# Designing a minibinder against a YbjN domain-containing protein

A helix that exposes aromatic rings among charged side chains poses a chemical problem: a binder must cover the nonpolar surface without stranding charges away from water or a partner. Such a helix and its neighbouring loops form the site on this target, a YbjN domain-containing protein from Bacteroidota.

Target sequence: MNLDAVSFLIEQSIAELGVDPGLCRSDKPGQWNITYKGSTVWIDAFNFPQNPDKYYFQVMSPLLRIPDRNQESFFKNCLEINHTMYGCAISVKADWTYVLSLREADNLDKSEIDATLDRVAFYSSDYHGKLTFKFEGSWDPKATDKPVNFN

Starting 70-residue binder: SPDFYEDDLREVAEEVPPDEFFRRVRNLLSYLAELGERGAELFAIVARFMAENFDGEDVASFFRDFFASL

In silico complex, binder last:
Amino acid sequence: MNLDAVSFLIEQSIAELGVDPGLCRSDKPGQWNITYKGSTVWIDAFNFPQNPDKYYFQVMSPLLRIPDRNQESFFKNCLEINHTMYGCAISVKADWTYVLSLREADNLDKSEIDATLDRVAFYSSDYHGKLTFKFEGSWDPKATDKPVNFN
Amino acid sequence: SPDFYEDDLREVAEEVPPDEFFRRVRNLLSYLAELGERGAELFAIVARFMAENFDGEDVASFFRDFFASL
Repeated sequence: MNLDAVSFLIEQSIAELGVDPGLCRSDKPGQWNITYKGSTVWIDAFNFPQNPDKYYFQVMSPLLRIPDRNQESFFKNCLEINHTMYGCAISVKADWTYVLSLREADNLDKSEIDATLDRVAFYSSDYHGKLTFKFEGSWDPKATDKPVNFN
Repeated sequence: SPDFYEDDLREVAEEVPPDEFFRRVRNLLSYLAELGERGAELFAIVARFMAENFDGEDVASFFRDFFASL
């Protein structure tokens, strides 16, 4: 499946959420940013230089900045949550945790895109609340605190 | 999961004094109020846990104050 084909399905799914896909496109082709179920959700369709004909589908939501204290317990909790999650996992990159789903775009259909968006958004907002409650007091205050989109 | 928050609510309730627990619950409920229909479902789970595990007058006073602050 090429970029145009997977992008068409992605934009159909975004439109069915009641959002204009054109307003969600990022500057880079194959990237969308939506707010859904209380979560920021990044959608990426991309390839690698080594195999440019093979596309991947990624859905990603920033979960929480890694706390300044109690990190061992926090990461253990994330791993325990991963044991129960469907088709995605909590991941770490730089200073942040994310809910992440990644697969090949081959044979991807719209129902799988819809399910992935729902799952990532749902888990991100639920576990944001749960982990914030459980680890409250483990973050130092910061003036600006933004997650980094890596795709 | 119908018990999504209960184990974590209980763990925190056993680790911190009631004043700290109520303070964290206030922050949690403020967050859940922003989540719409899903937040309302989780709110009910938290409220039931509090009613079952804390003094009824303290819980009633907490929710009275919480809703007044909205």

All structures and binding outcomes here are computed predictions, not measurements. Each candidate is built from and compared with the incumbent, the best design so far, and its changes carry forward only if it ranks higher.

## 1. F4W/R38I

The binder's Phe4, in helix 1, lies against target Tyr127 and Lys130. Its Arg38, in helix 3, touches target Phe122 and forms a salt bridge with Asp126. F4W/R38I appears highly detrimental to predicted binding. Trp4 keeps the old contacts and adds target Ile81, while Ile38 has no lasting partner. The lost bridge may matter, but the two effects cannot be separated.

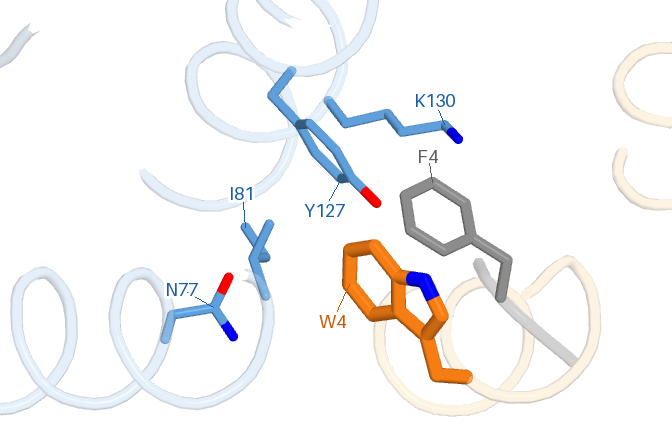
F4W, with the old side chain gray, the new one orange, and target Ile81, Tyr127 and Lys130 blue. Each close-up shows one of several predicted models, with close polar atoms joined by dashes; some don't hold up in repeat predictions, and the text doesn't count them.

## 2. D3F

Binder Asp3, in helix 1, makes no consistent target contact. The computed binding call for D3F is essentially no change. Phe3 reaches target Phe122 and Tyr127, but this peripheral packing apparently brings little net benefit.

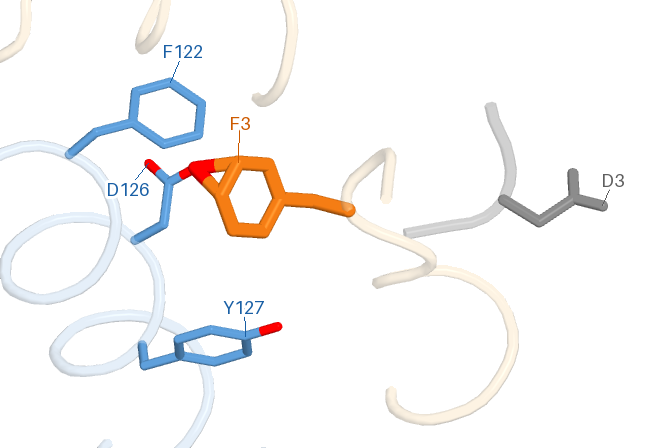
D3F beside target Phe122, Asp126 and Tyr127.

## 3. F4D

An acid replaces the binder's Phe4 ring, which rests on target Tyr127 and Lys130. Following F4D, the design is predicted to bind more weakly. Asp4 only grazes Lys130, and its negative charge may be unwelcome near target Asp126.

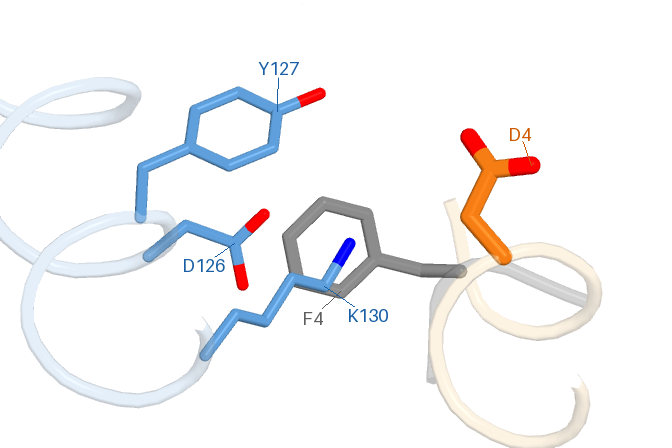
F4D near target Asp126, Tyr127 and Lys130.

## 4. R24V

Binder Arg24, in helix 2, hydrogen-bonds to the backbone of target Phe133 and Lys134 and lies against Phe133 and Glu136. The computed verdict on R24V is a large loss. No reliable bound arrangement emerges, plausibly because valine has neither arginine's reach nor its side-chain hydrogen-bond donors.

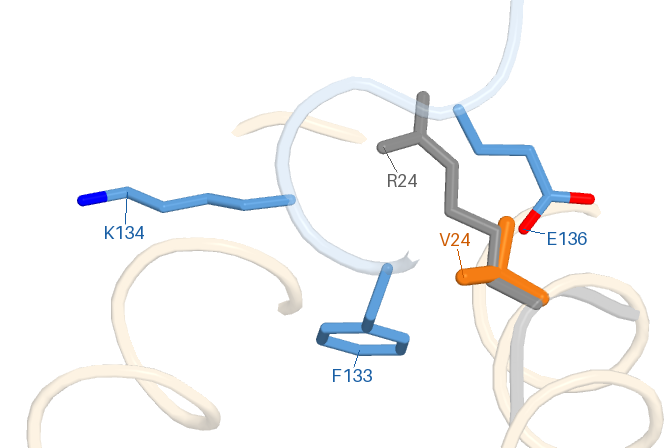
R24V overlaid on the incumbent's pose, with target Phe133, Lys134 and Glu136.

## 5. Y5L

Binder Tyr5, in helix 1, leans on target Lys130. The modelled interaction of the Y5L variant loses considerable strength against the incumbent. Leu5 still touches Lys130, but the binder shifts. Despite some new contacts, its hydrogen bonds from Arg24 to target Lys134 and from Asn27 to target Glu136 disappear. A flat ring may seat the helix better than a branched chain.

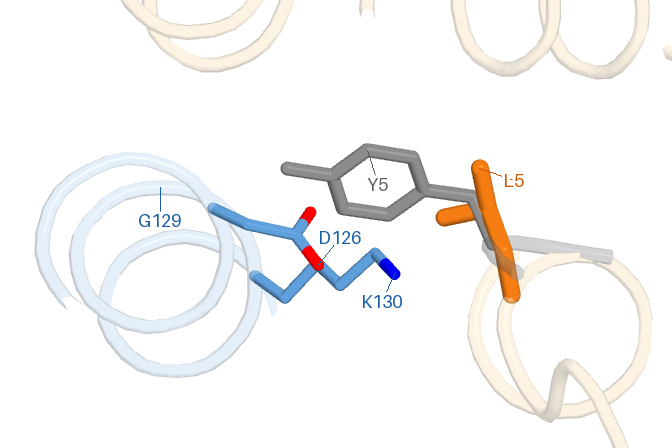
Y5L beside target Asp126, Gly129 and Lys130.

## 6. V25M/R38E

Binder Val25, in helix 2, contacts target Phe133, while binder Arg38 meets target Phe122 and Asp126. V25M/R38E appears severely detrimental to predicted binding. The binder's placement becomes uncertain. Glutamate could repel Asp126, and methionine could crowd Phe133, but neither is tested alone.

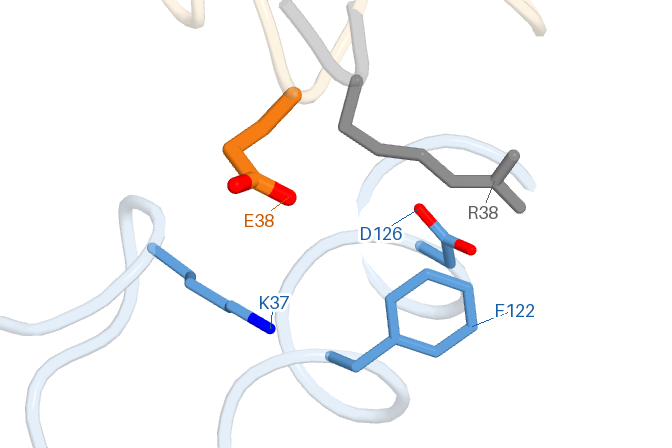
R38E overlaid on the incumbent's pose, with target Lys37, Phe122 and Asp126.

## 7. D8G

Binder Asp8, in helix 1, forms salt bridges with target Lys130 and Lys134. The computed binding call for D8G is a large loss. Gly8 merely brushes target Lys130 and Phe133, and the likely cost is the missing carboxylate between the two lysines.

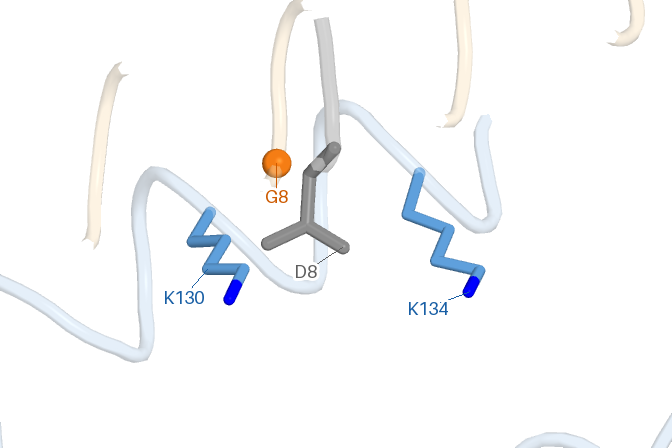
D8G with target Lys130 and Lys134.

## 8. Y5S

Small, polar serine replaces the binder's Tyr5 against target Lys130. Following Y5S, the design is expected to bind far more weakly. Ser5 holds no steady contact and the binder moves, losing the same hydrogen bonds as with leucine, plus its Glu11 salt bridge to target Lys134. A hydroxyl apparently cannot substitute for the ring.

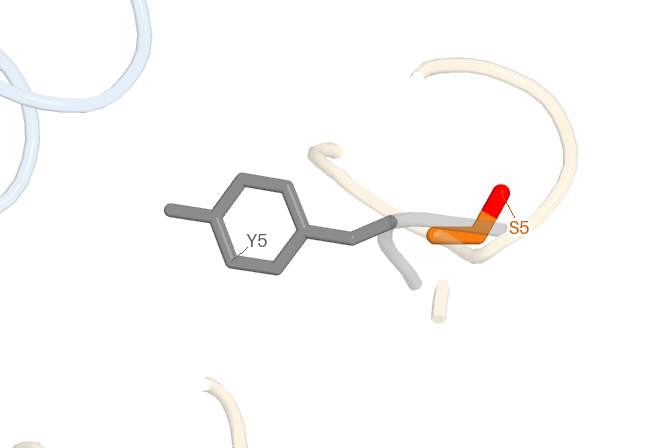
Y5S, with no target residue close enough to draw.

## 9. F4L/D8R

Binder Phe4 touches target Tyr127 and Lys130, and binder Asp8 pairs with target Lys130 and Lys134. The predicted verdict on F4L/D8R is a large loss. No dependable complex is modelled. Repulsion between arginine and the lysines is a reasonable explanation, although leucine's share is unknown.

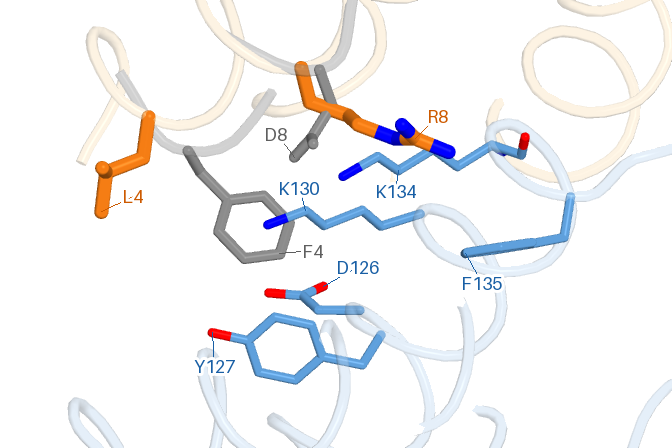
F4L/D8R overlaid on the incumbent's pose, with target Tyr127, Lys130 and Lys134.

## 10. V12R

Binder Val12, in helix 1, nestles against target Phe133 and Lys134. The modelled interaction of the V12R variant loses much strength against the incumbent. Its docking is unresolved. A long, positive side chain probably fits poorly into a nonpolar contact beside a lysine.

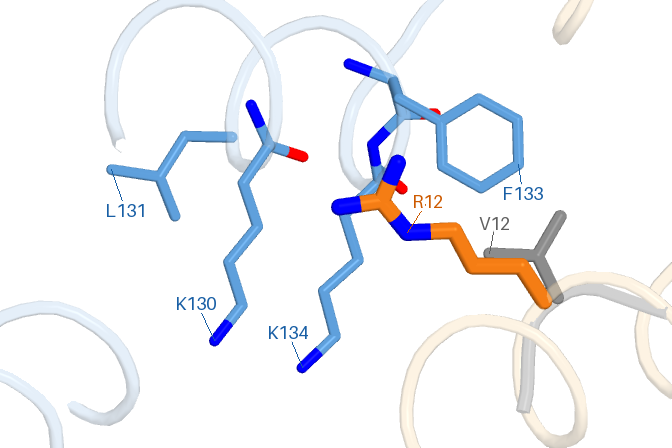
V12R overlaid on the incumbent's pose, with target Phe133 and Lys134.

## 11. D8L/R24Y

Binder Asp8 bridges target Lys130 and Lys134, while binder Arg24 holds the target backbone at Phe133 and Lys134. D8L/R24Y appears strongly detrimental to predicted binding. No convincing pose results, perhaps because two polar anchors vanish together.

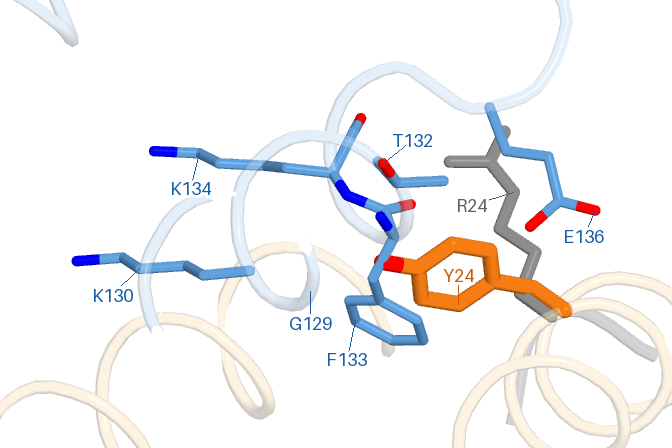
R24Y overlaid on the incumbent's pose, with target Phe133, Lys134 and Glu136.

## 12. F4G

Glycine removes the binder's Phe4 side chain from target Tyr127 and Lys130. The computed binding call for F4G is a gain, and this candidate becomes the incumbent. Gly4 scarcely reaches Lys130, so contacts do not explain the improvement. The ring seems dispensable, which suggests that F4D suffers from the acid it introduces.

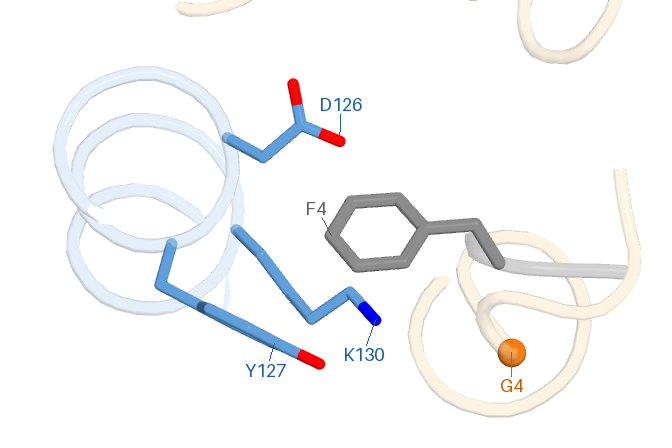
F4G near target Asp126, Tyr127 and Lys130.

## 13. D3F/Y31W

Binder Asp3 now grazes target Lys130. Binder Tyr31, in helix 2, hydrogen-bonds to the backbone of target Ser125 and covers His128 and Gly129. Following D3F/Y31W, the design is predicted to bind more weakly. Phe3 finds no stable partner, and Trp31 keeps the hydrogen bond but leaves Gly129. Binder Arg38 loses its bridge to target Asp126 and approaches the like charge of target Lys37. That rearrangement may contribute, though neither change can be singled out.

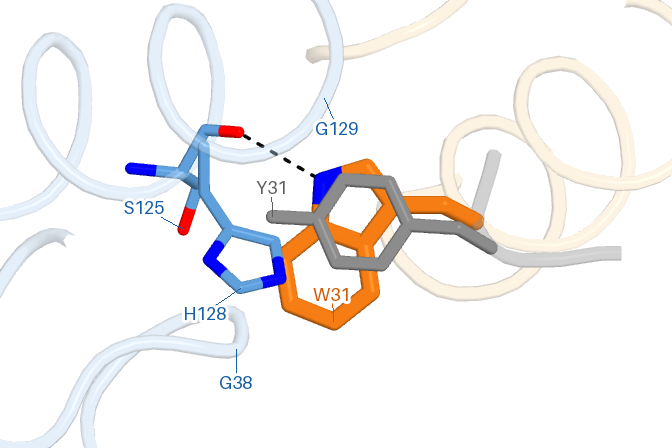
Y31W beside target Ser125, His128 and Gly129.

## 14. D8Q/L28M

The incumbent's Asp8 pairs with target Lys134, and its Leu28, in helix 2, covers target Gly129 and Phe133. The computed verdict on D8Q/L28M is a large loss. The bound geometry is uncertain. Neutral glutamine cannot form the salt bridge, and methionine may fit differently over the glycine, so either could be responsible.

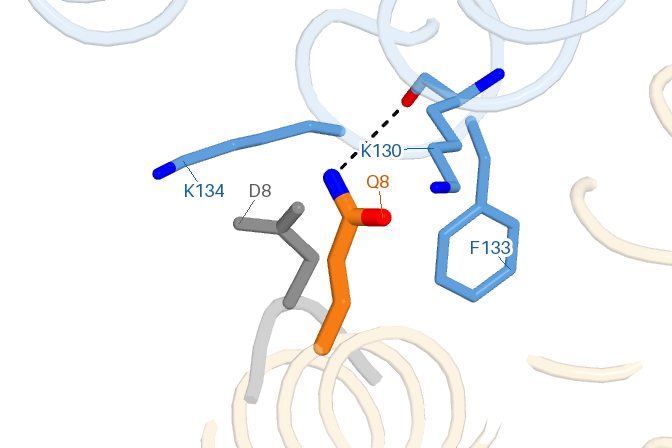
D8Q with target Lys130, Phe133 and Lys134.

## 15. D3F

Phenylalanine alone replaces binder Asp3, which lightly touches target Lys130. The modelled interaction of this variant loses substantial strength against the incumbent. Phe3 makes no persistent contact, leaving the size of the loss unexplained. The same change is neutral beside binder Phe4, so its effect appears to depend on its neighbour.

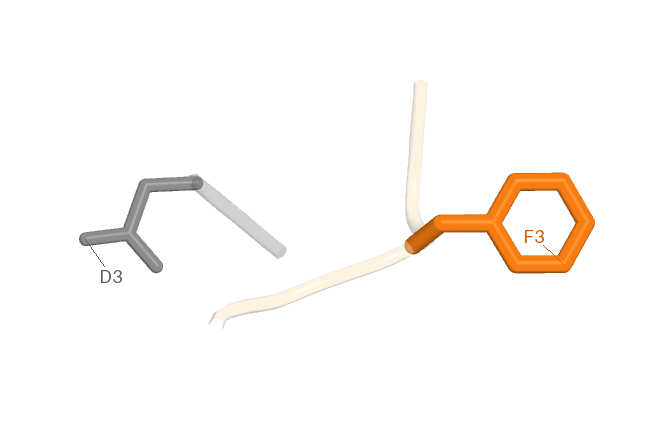
D3F, with no target residue near enough to show.

## 16. Y5F/R38N

The incumbent's Tyr5 rests on target Lys130 and hydrogen-bonds to the backbone of Asp126 and Lys130. Its Arg38 touches target Phe122 and pairs with Asp126. Y5F/R38N appears beneficial to predicted binding, and both changes carry forward. Phe5 contacts target Lys130 and Phe133, Asn38 meets target Lys37, and binder Leu42 reaches Lys130. Added nonpolar packing and a neutral neighbour for Lys37 may outweigh the lost polar bonds, including binder Glu11's bridge to target Lys134. The credit belongs to the pair.

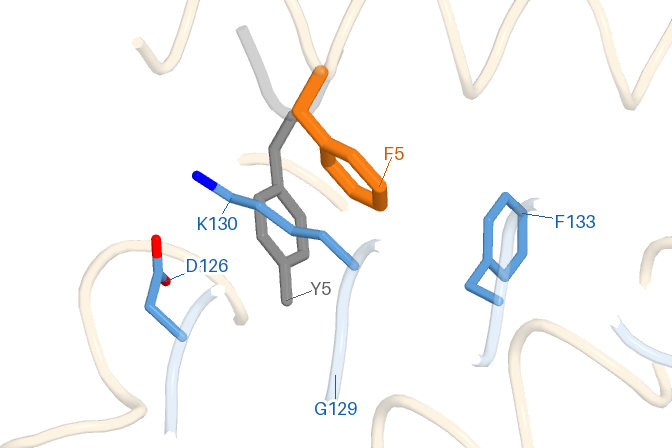
Y5F beside target Asp126, Lys130 and Phe133.

## 17. D3F/N38R

Binder Asp3 now has no regular partner, while binder Asn38 touches target Lys37. The computed binding call for D3F/N38R is a loss. Phe3 stays unengaged, and Arg38 contacts target Lys37 and Phe122 without recovering the Asp126 bridge, although binder Glu11 regains target Lys134. Either repulsion from Lys37 or the unpartnered ring could account for the result.

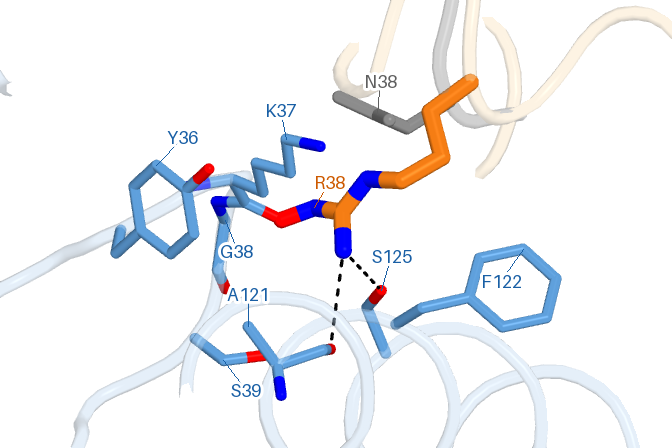
N38R near target Lys37, Phe122 and Ser125.

## What the target asks of a binder

The best design carries F4G/Y5F/R38N and is predicted to bind far better than the start, with a confidently modelled interface.

Final sequence: SPDGFEDDLREVAEEVPPDEFFRRVRNLLSYLAELGENGAELFAIVARFMAENFDGEDVASFFRDFFASL

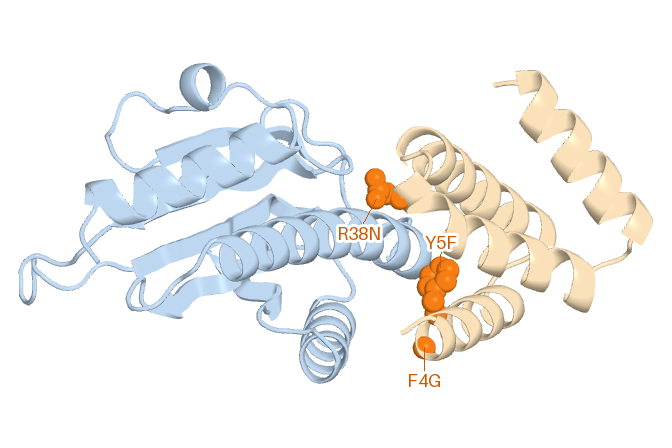
The final complex, with the target pale blue, the binder pale orange and the side chains that differ from the start as orange spheres.

The predictions favor a nonpolar cradle for target Phe133, built from binder Phe5, Leu9, Val12, Phe21, Val25 and Leu28, with an aromatic ring at position 5. Around it they favor an acid at binder position 8 for target Lys134 and arginine at 24 for the target backbone. Binder Arg23 and Asn27 engage target Glu136, and binder Tyr31 bonds to target Ser125, though none is varied alone. At the edges, the preferred binder has glycine at 4 and, together with Phe5, asparagine at 38.

The predictions argue against phenylalanine at binder position 3 beside Gly4, aspartate at 4, leucine or serine at 5, arginine at 12, and giving up either Asp8 or Arg24.